# Designing a minibinder for a DUF2023 protein

The target is the DUF2023 domain-containing protein from Aminomonas paucivorans.

Target sequence: MQVFLHHVYEYLKGVRQLILHTTLTEHLCEMEARLRKEEIAYVAYPLGCSRVNLFFGNPLCVEVVRRIAKPNLTEWTEEEDFILGILLGYDKLQQCRRFLDFRERSRERLVG

Starting binder: GLMERLYELLEREIAGLSGFAEVYMIASAAQTDFGEEHEEELSPDDYDEAREVFEQALTEHFSR

The predicted pose of the binder on its target:
């Protein structure tokens, strides 16, 4: 619960616009109740039989997650990975560099 | 220290993975478990430092 509460604090103070918190399924109801009381948008996806990935934050960010999320983590496309990385606020320049480098190599190899 | 142990845990858990969503979600689960295991030892400021350690581990992983 302390890790979750710290993540909620980060969102409320404006440090991040989207949070991903991975937790036990048995804790989900408490966390959802807290997010509803704080009026924070969220969506949860099962991770195996005992855990969930709980995304929460700005309603626009959460809606994007709903549109791109896939059950199998290995099936996310490079575009979806990029979008997620940007939304989570993780090292935007590194994310841009990874995306451009991968796509430019692929595109350049097809030129001709 | 605890932050060094967290970094090593994250590094091990994400080793060999290449997809950002997968790496992030596996690291997120590991950090949650670490935080719950060490709850008695962690101060509020430690949670801020743990976030920096999380980002550093991912940065190093994708820099290979």
């Amino acid at each position: 619960m302390q890790v979750f509460l710290h993540h909620v604090y980060e969102y409320l103070k404006g440090v991040r616009q989207l949070i991903l918190h991975t937790t036990l399924t048995e804790h989900l109801c408490e966390m959802e109740a807290r997010l509803r009381k704080e009026e924070i948008a969220y969506v949860a996806y099962p991770l195996g039989c005992s855990r969930v990935n709980l995304f929460f934050g700005n309603p626009l960010c959460v809606e994007v997650v709903r549109r791109i999320a896939k059950p199998n983590l290995t099936e996310w496309t490079e575009e979806e990975d990029f979008i997620l990385g940007i939304l989570l606020g993780y090292d935007k320049l590194q994310q841009c560099r990874r995306f451009l480098d991968f796509r430019e190599r692929s595109r350049e190899r097809l030129v001709g | 220290g605890l932050m060094e142990r967290l970094y090593e845990l994250l590094e091990r858990e994400i080793a060999g993975l290449s997809g950002f969503a997968e790496v992030y979600m596996i690291a997120s689960a590991a950090q949650t478990d670490f935080g719950e295991e060490h709850e008695e030892e962690l101060s509020p400021d430690d949670y801020d430092e743990a976030r920096e350690v999380f980002e550093q581990a991912l940065t190093e992983h994708f820099s290979r």

Every structure and outcome below is a computed prediction, plausible but not confirmed by measurement.

Step 1. Changing the binder by F20->Y is neutral for predicted binding. Both rings lie against target D81, G85, Y90 and Q95 and keep a backbone hydrogen bond to D81. Tyrosine loses touch with target L84 and L88, and its hydroxyl brings no evident gain. The starting design remains the parent, the best design so far, on which the next change is made.

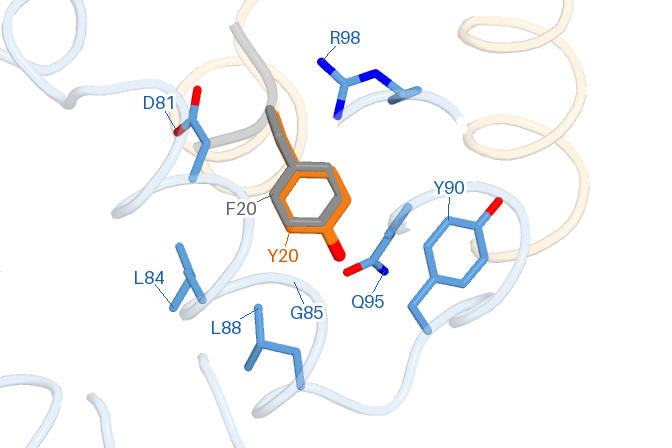
F20->Y beside target D81, L84, L88 and Y90, with the old side chain gray, the new one orange and target residues blue. Each close-up shows one of several predicted models, with close polar atoms joined by dashes; the text follows the consensus of the predictions, so the two can differ.

Step 2. Between the parent and a variant with D33->G and E36->D, the parent is predicted to bind far better. The variant cannot be placed reliably on the target. Binder D33 had a salt bridge to target R51, while binder E36 only grazed target M1. Glycine removes that charge and may loosen the helix, though the two changes are not separated.

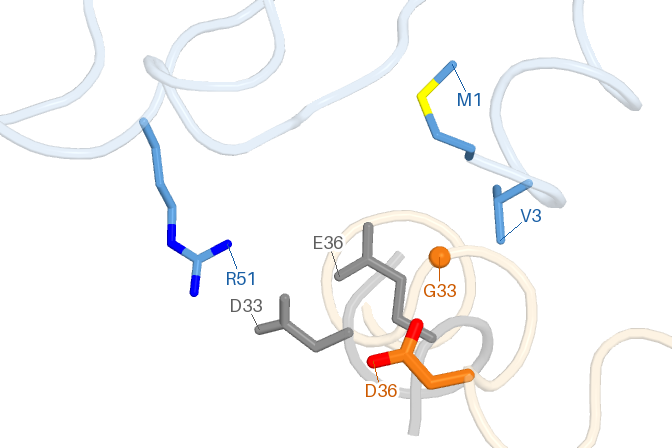
D33->G and E36->D, overlaid on the parent's pose near target M1, V3 and R51.

Step 3. With T59->D, predicted affinity is maintained, and the parent stays. Like threonine, aspartate hydrogen-bonds with target Y90 and Q94. It also brings a negative charge near target D91, apparently at little net cost.

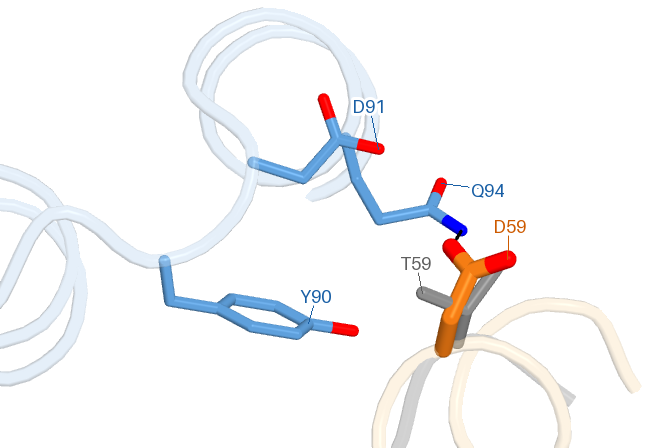
T59->D beside target Y90, D91 and Q94.

Step 4. Together, S18->D and M25->T are strongly favorable for predicted binding. Binder D18 keeps the backbone hydrogen bond to target R98 and adds a salt bridge to it, despite the nearby negative charge of target E78. Binder T25 gives up methionine's contacts with target L20, F55 and W76, but touches L47 and hydrogen-bonds to N53. Either new polar interaction could explain the gain, and both changes carry forward.

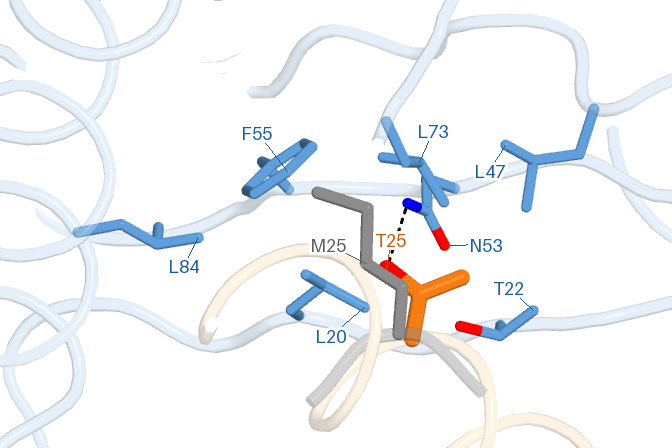
M25->T among target L20, L47, N53, F55 and L73.

Step 5. Set against a variant with G19->R and S28->F, the parent is by far the better predicted binder. No dependable bound arrangement emerges. Binder G19 sat lightly against target D81, and binder S28 hydrogen-bonded to target T22, including its backbone. Phenylalanine lacks serine's hydroxyl, and either bulky replacement might crowd the interface.

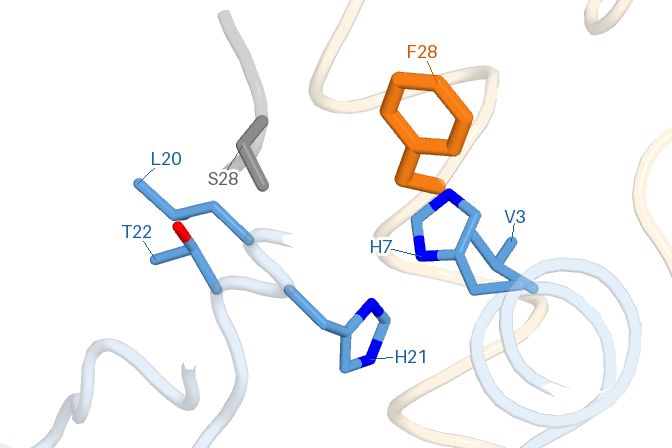
S28->F, overlaid on the parent's pose near target L20, H21 and T22.

Step 6. After T59->N, computed affinity holds steady, and the change is not kept. Both residues make a backbone hydrogen bond with target Q94, so this polar swap leaves the local contact much as it was.

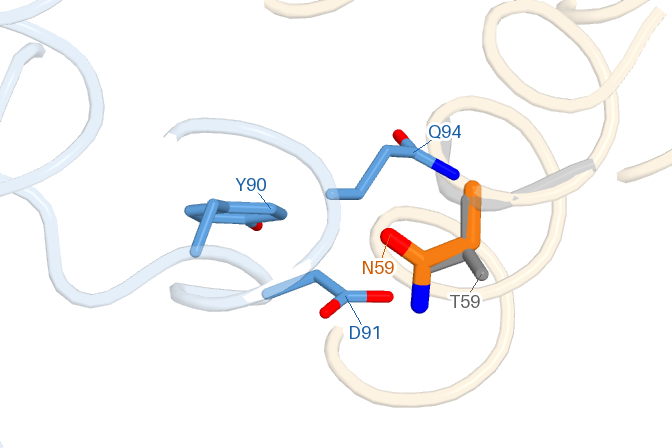
T59->N beside target Y90, D91 and Q94.

Step 7. A21->L is unfavorable for predicted binding. Leucine keeps alanine's contacts with target W76 and D81 and also reaches L73 and L84. However, binder F20 stops packing against target D81 and L84, and binder E22 loses target L73. The larger side chain seems to gain its contacts at its neighbors' expense.

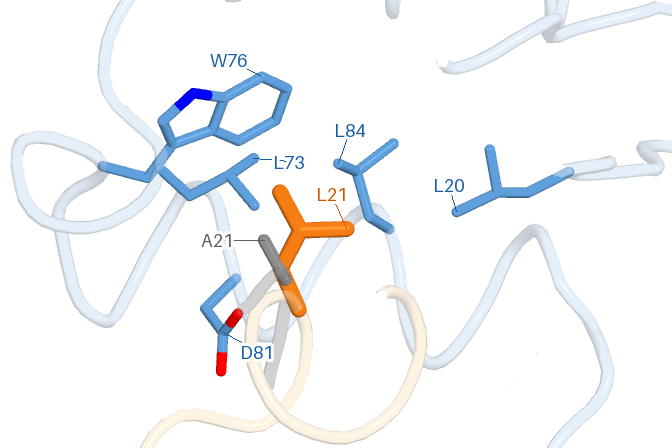
A21->L among target L73, W76, D81 and L84.

Step 8. Of the parent and the Q31->R variant, the better predicted binder is the variant. Glutamine only brushed target V3 and H7, whereas the longer arginine hydrogen-bonds to H7. That reach may explain the gain, even as binder R51 loses some packing against target E10. R31 joins the parent.

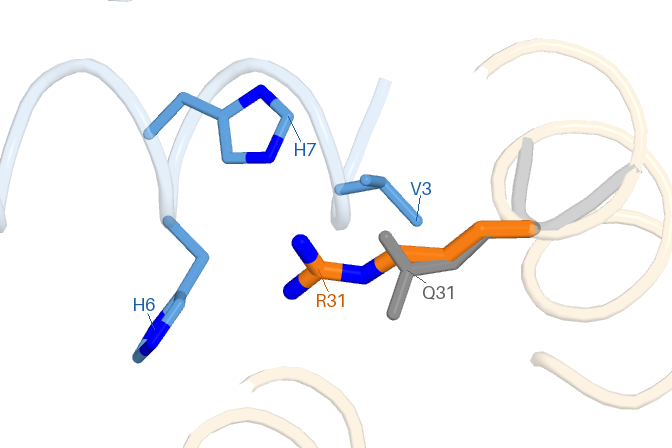
Q31->R beside target V3, H6 and H7.

Step 9. With G19->Y and R31->N, predicted affinity falls sharply, and the binder's placement becomes uncertain. Asparagine may be too short to reach target H7 as arginine did. Tyrosine, meanwhile, replaces a loop glycine near target D81, where flexibility or small size could matter. Either change might be responsible.

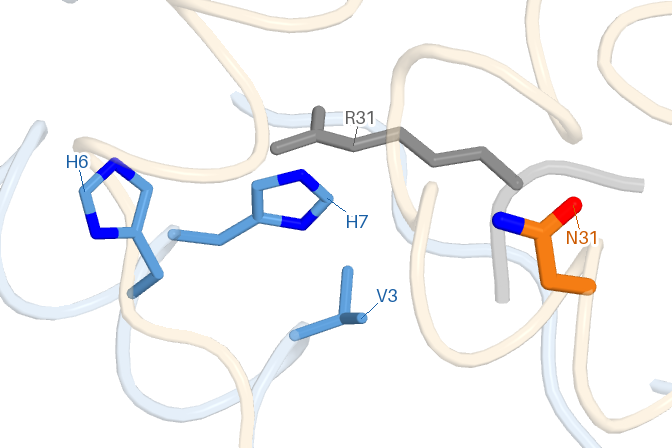
R31->N, overlaid on the parent's pose near target V3, H6 and H7.

Step 10. The pair R51->L and F62->L is unfavorable for modelled binding. Binder L51 rests against target H6 and E10 but cannot replace arginine's salt bridge to E10. Binder L62 keeps contact with target R98 but loses Q94. Elsewhere, binder E55 loses its packing against target Y90, while binder D18 gains a salt bridge to target R105. The missing bridge to E10 is a plausible cause, though it is not tested alone.

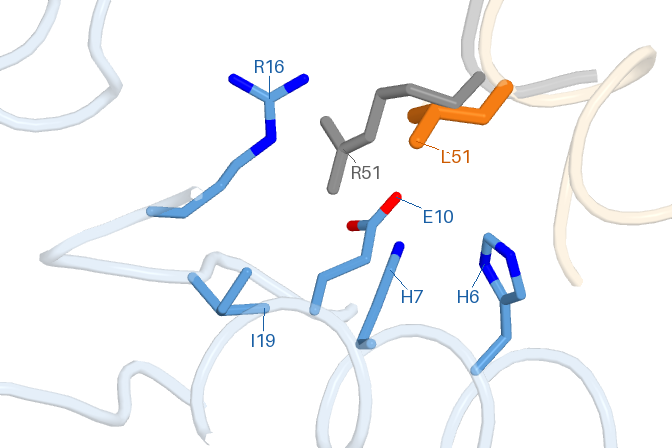
R51->L among target H6, E10 and R16.

Step 11. Between the parent and the E55->I variant, neither is predicted to bind better, so the parent stays. Glutamate formed a salt bridge with target R16 and leaned on Y90, while isoleucine merely skims Y90. Those contacts appear to add little net benefit.

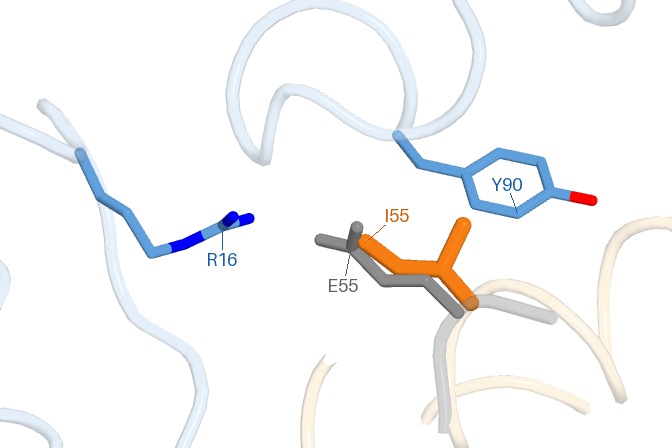
E55->I beside target R16 and Y90.

Step 12. After T25->A and S63->N, computed affinity worsens. Binder position 63 hydrogen-bonds to target Q94 either way. Alanine at 25, however, loses the hydrogen bond to target N53 and close packing with L73. This points to position 25 as the likelier source of the loss.

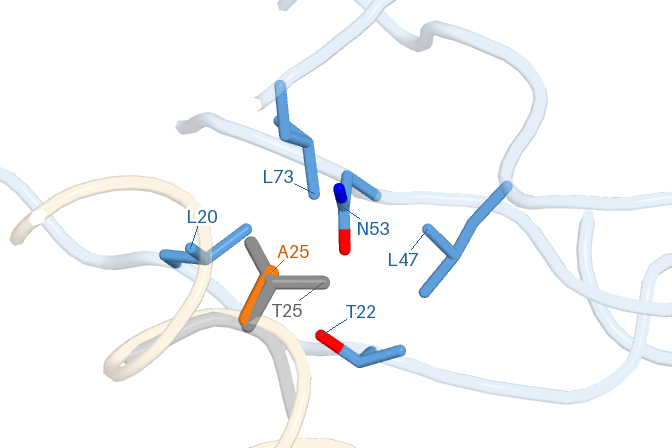
T25->A among target L20, T22, L47, N53 and L73.

Step 13. Combining E36->P and S63->D is strongly unfavorable for predicted binding, leaving no trustworthy model of the complex. Binder E36 hardly met target M1 and H27, but proline could disrupt its helix. Binder S63 hydrogen-bonded to target Q94, and a new charge there may also contribute.

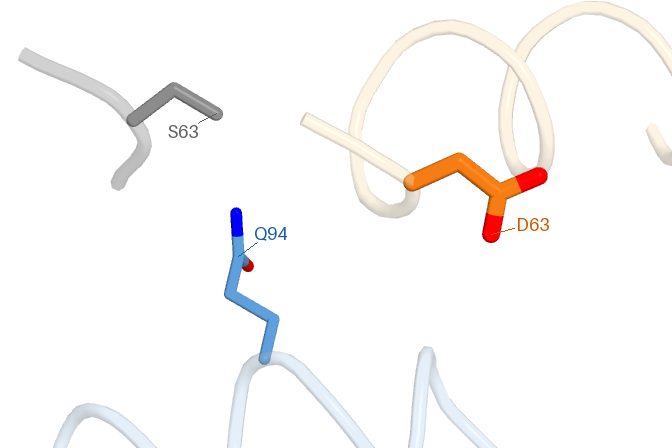
S63->D, overlaid on the parent's pose near target Q94.

Step 14. Comparing the parent with a variant carrying D18->K and A29->W, the prediction favors neither. Binder K18 loses the salt bridge and backbone hydrogen bond to target R98. Binder W29 extends alanine's contacts with target T22 and R51 to include T23 and L24, while binder D33 loses its bridge to target R51. Added packing may offset the lost charge pairs. Neither change is kept.

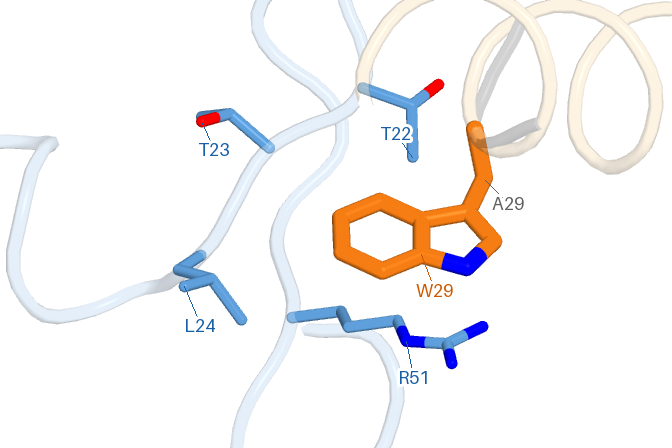
A29->W beside target T22, T23, L24 and R51.

Step 15. With E55->Q, expected affinity is maintained, and the parent is unchanged. Glutamine drops the salt bridge to target R16 and scarcely reaches Y90, which binder F62 now contacts. As with isoleucine, the negative charge at binder position 55 looks dispensable.

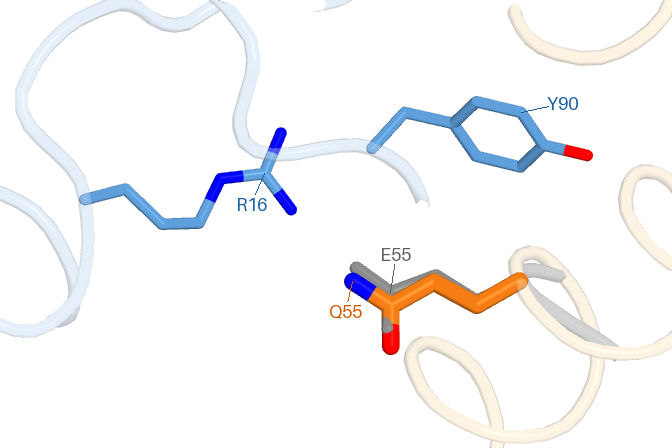
E55->Q beside target R16 and Y90.

Step 16. T25->M with T59->S is strongly unfavorable for predicted binding. Methionine regains target L20, F55 and W76 but gives up the hydrogen bond to N53. Serine keeps the backbone hydrogen bonds with target Y90 and Q94 but loses threonine's other bonds to Y90 and D91. Binder D18 also loses its bridge to target R98. Alongside steps 4 and 12, this suggests that threonine suits position 25, although it is never changed alone.

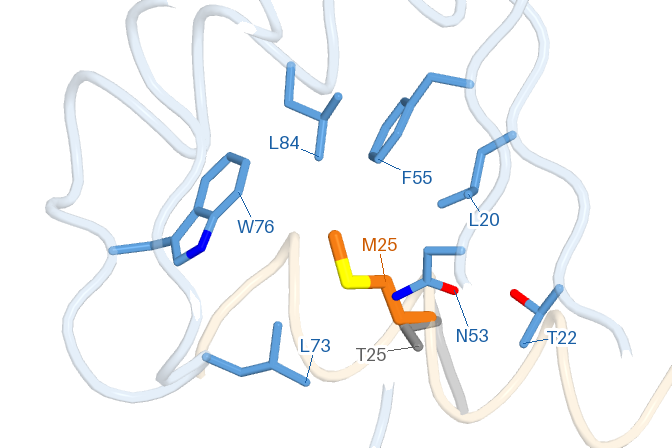
T25->M among target L20, N53, F55, L73 and W76.

Step 17. Of the parent and a variant with T59->N and F62->L, the variant is the better predicted binder, and both changes carry forward. Binder N59 trades hydrogen bonds with target Y90 and D91 for packing against Y90, and still bonds to Q94. Binder L62 retains target Q94 and R98 and adds Y90, which also gains a contact from binder Y24 and a hydrogen bond from binder E55. The salt bridge from binder D18 moves from target R98 to R105. A closer fit around Y90 may explain the gain. T59->N was neutral on an earlier parent, and F62->L was part of a losing pair, so context may matter.

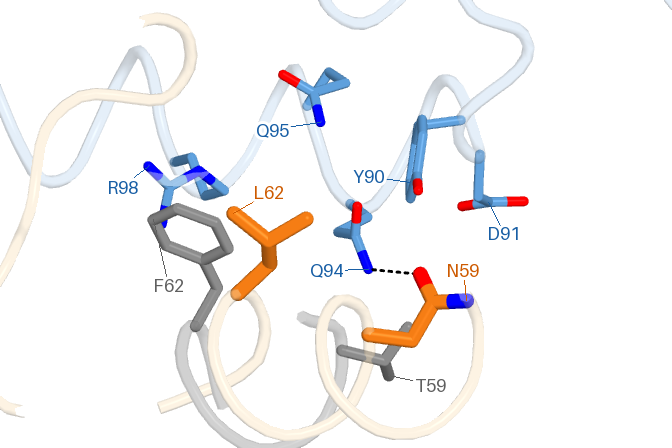
T59->N and F62->L beside target Y90, D91, Q94 and R98.

Step 18. After A21->P and E36->L, predicted affinity drops steeply, and no convincing bound position is found. Binder A21 touched target W76 and made a backbone hydrogen bond to D81. Proline has no backbone NH to donate, which could break that bond. Binder E36 had only glancing contact with target M1 and H27, but an effect of leucine there cannot be excluded.

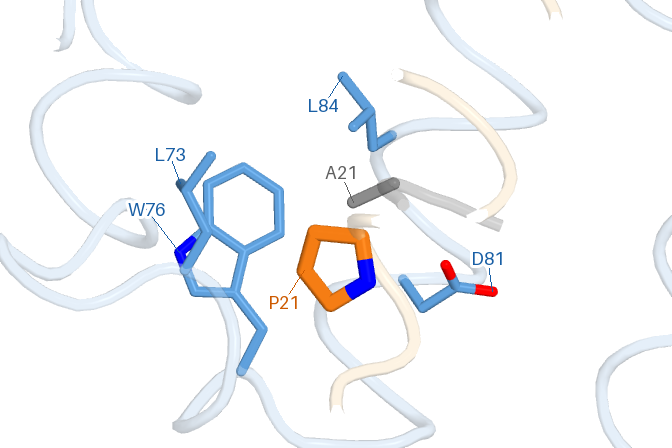
A21->P, overlaid on the parent's pose near target L73, W76, D81 and L84.

The best design overall comes from step 17 and is predicted to bind far better than the start. It carries S18->D, M25->T, Q31->R, T59->N and F62->L.

Final binder: GLMERLYELLEREIAGLDGFAEVYTIASAARTDFGEEHEEELSPDDYDEAREVFEQALNEHLSR

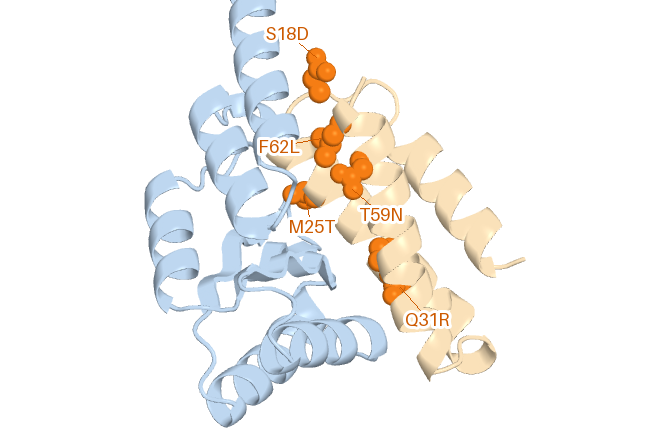
The final complex, with the target pale blue, the binder pale orange and side chains that differ from the start as orange spheres.

What does this target want from a binder? The predictions favor a nonpolar center, with an aromatic ring at binder position 20 against target G85, Y90 and Q95, and a small alanine at binder position 21 beside target W76. Binder Y24, L58, N59 and L62 complete the packing around target Y90. Compact hydroxyl side chains appear to suit the target's strands: binder T25 bonds to target N53, and binder S28 and T32 to target T22.

Arginine is favored at binder position 31, although in the final model it lies against target V3, and binder R51 bonds to target H7 instead. The best design pairs binder D18 with target R105, binder D33 with target R51, and binder R51 with target E10. Binder position 55 tolerates losing its charge, and 59 accepts several small polar residues.

The predictions argue against leucine at binder position 21. Less certainly, because these changes came in pairs, they also discourage bulky residues at 19 and 28, alanine or methionine at 25, leucine at 51, glycine at 33, and proline at 21 or 36.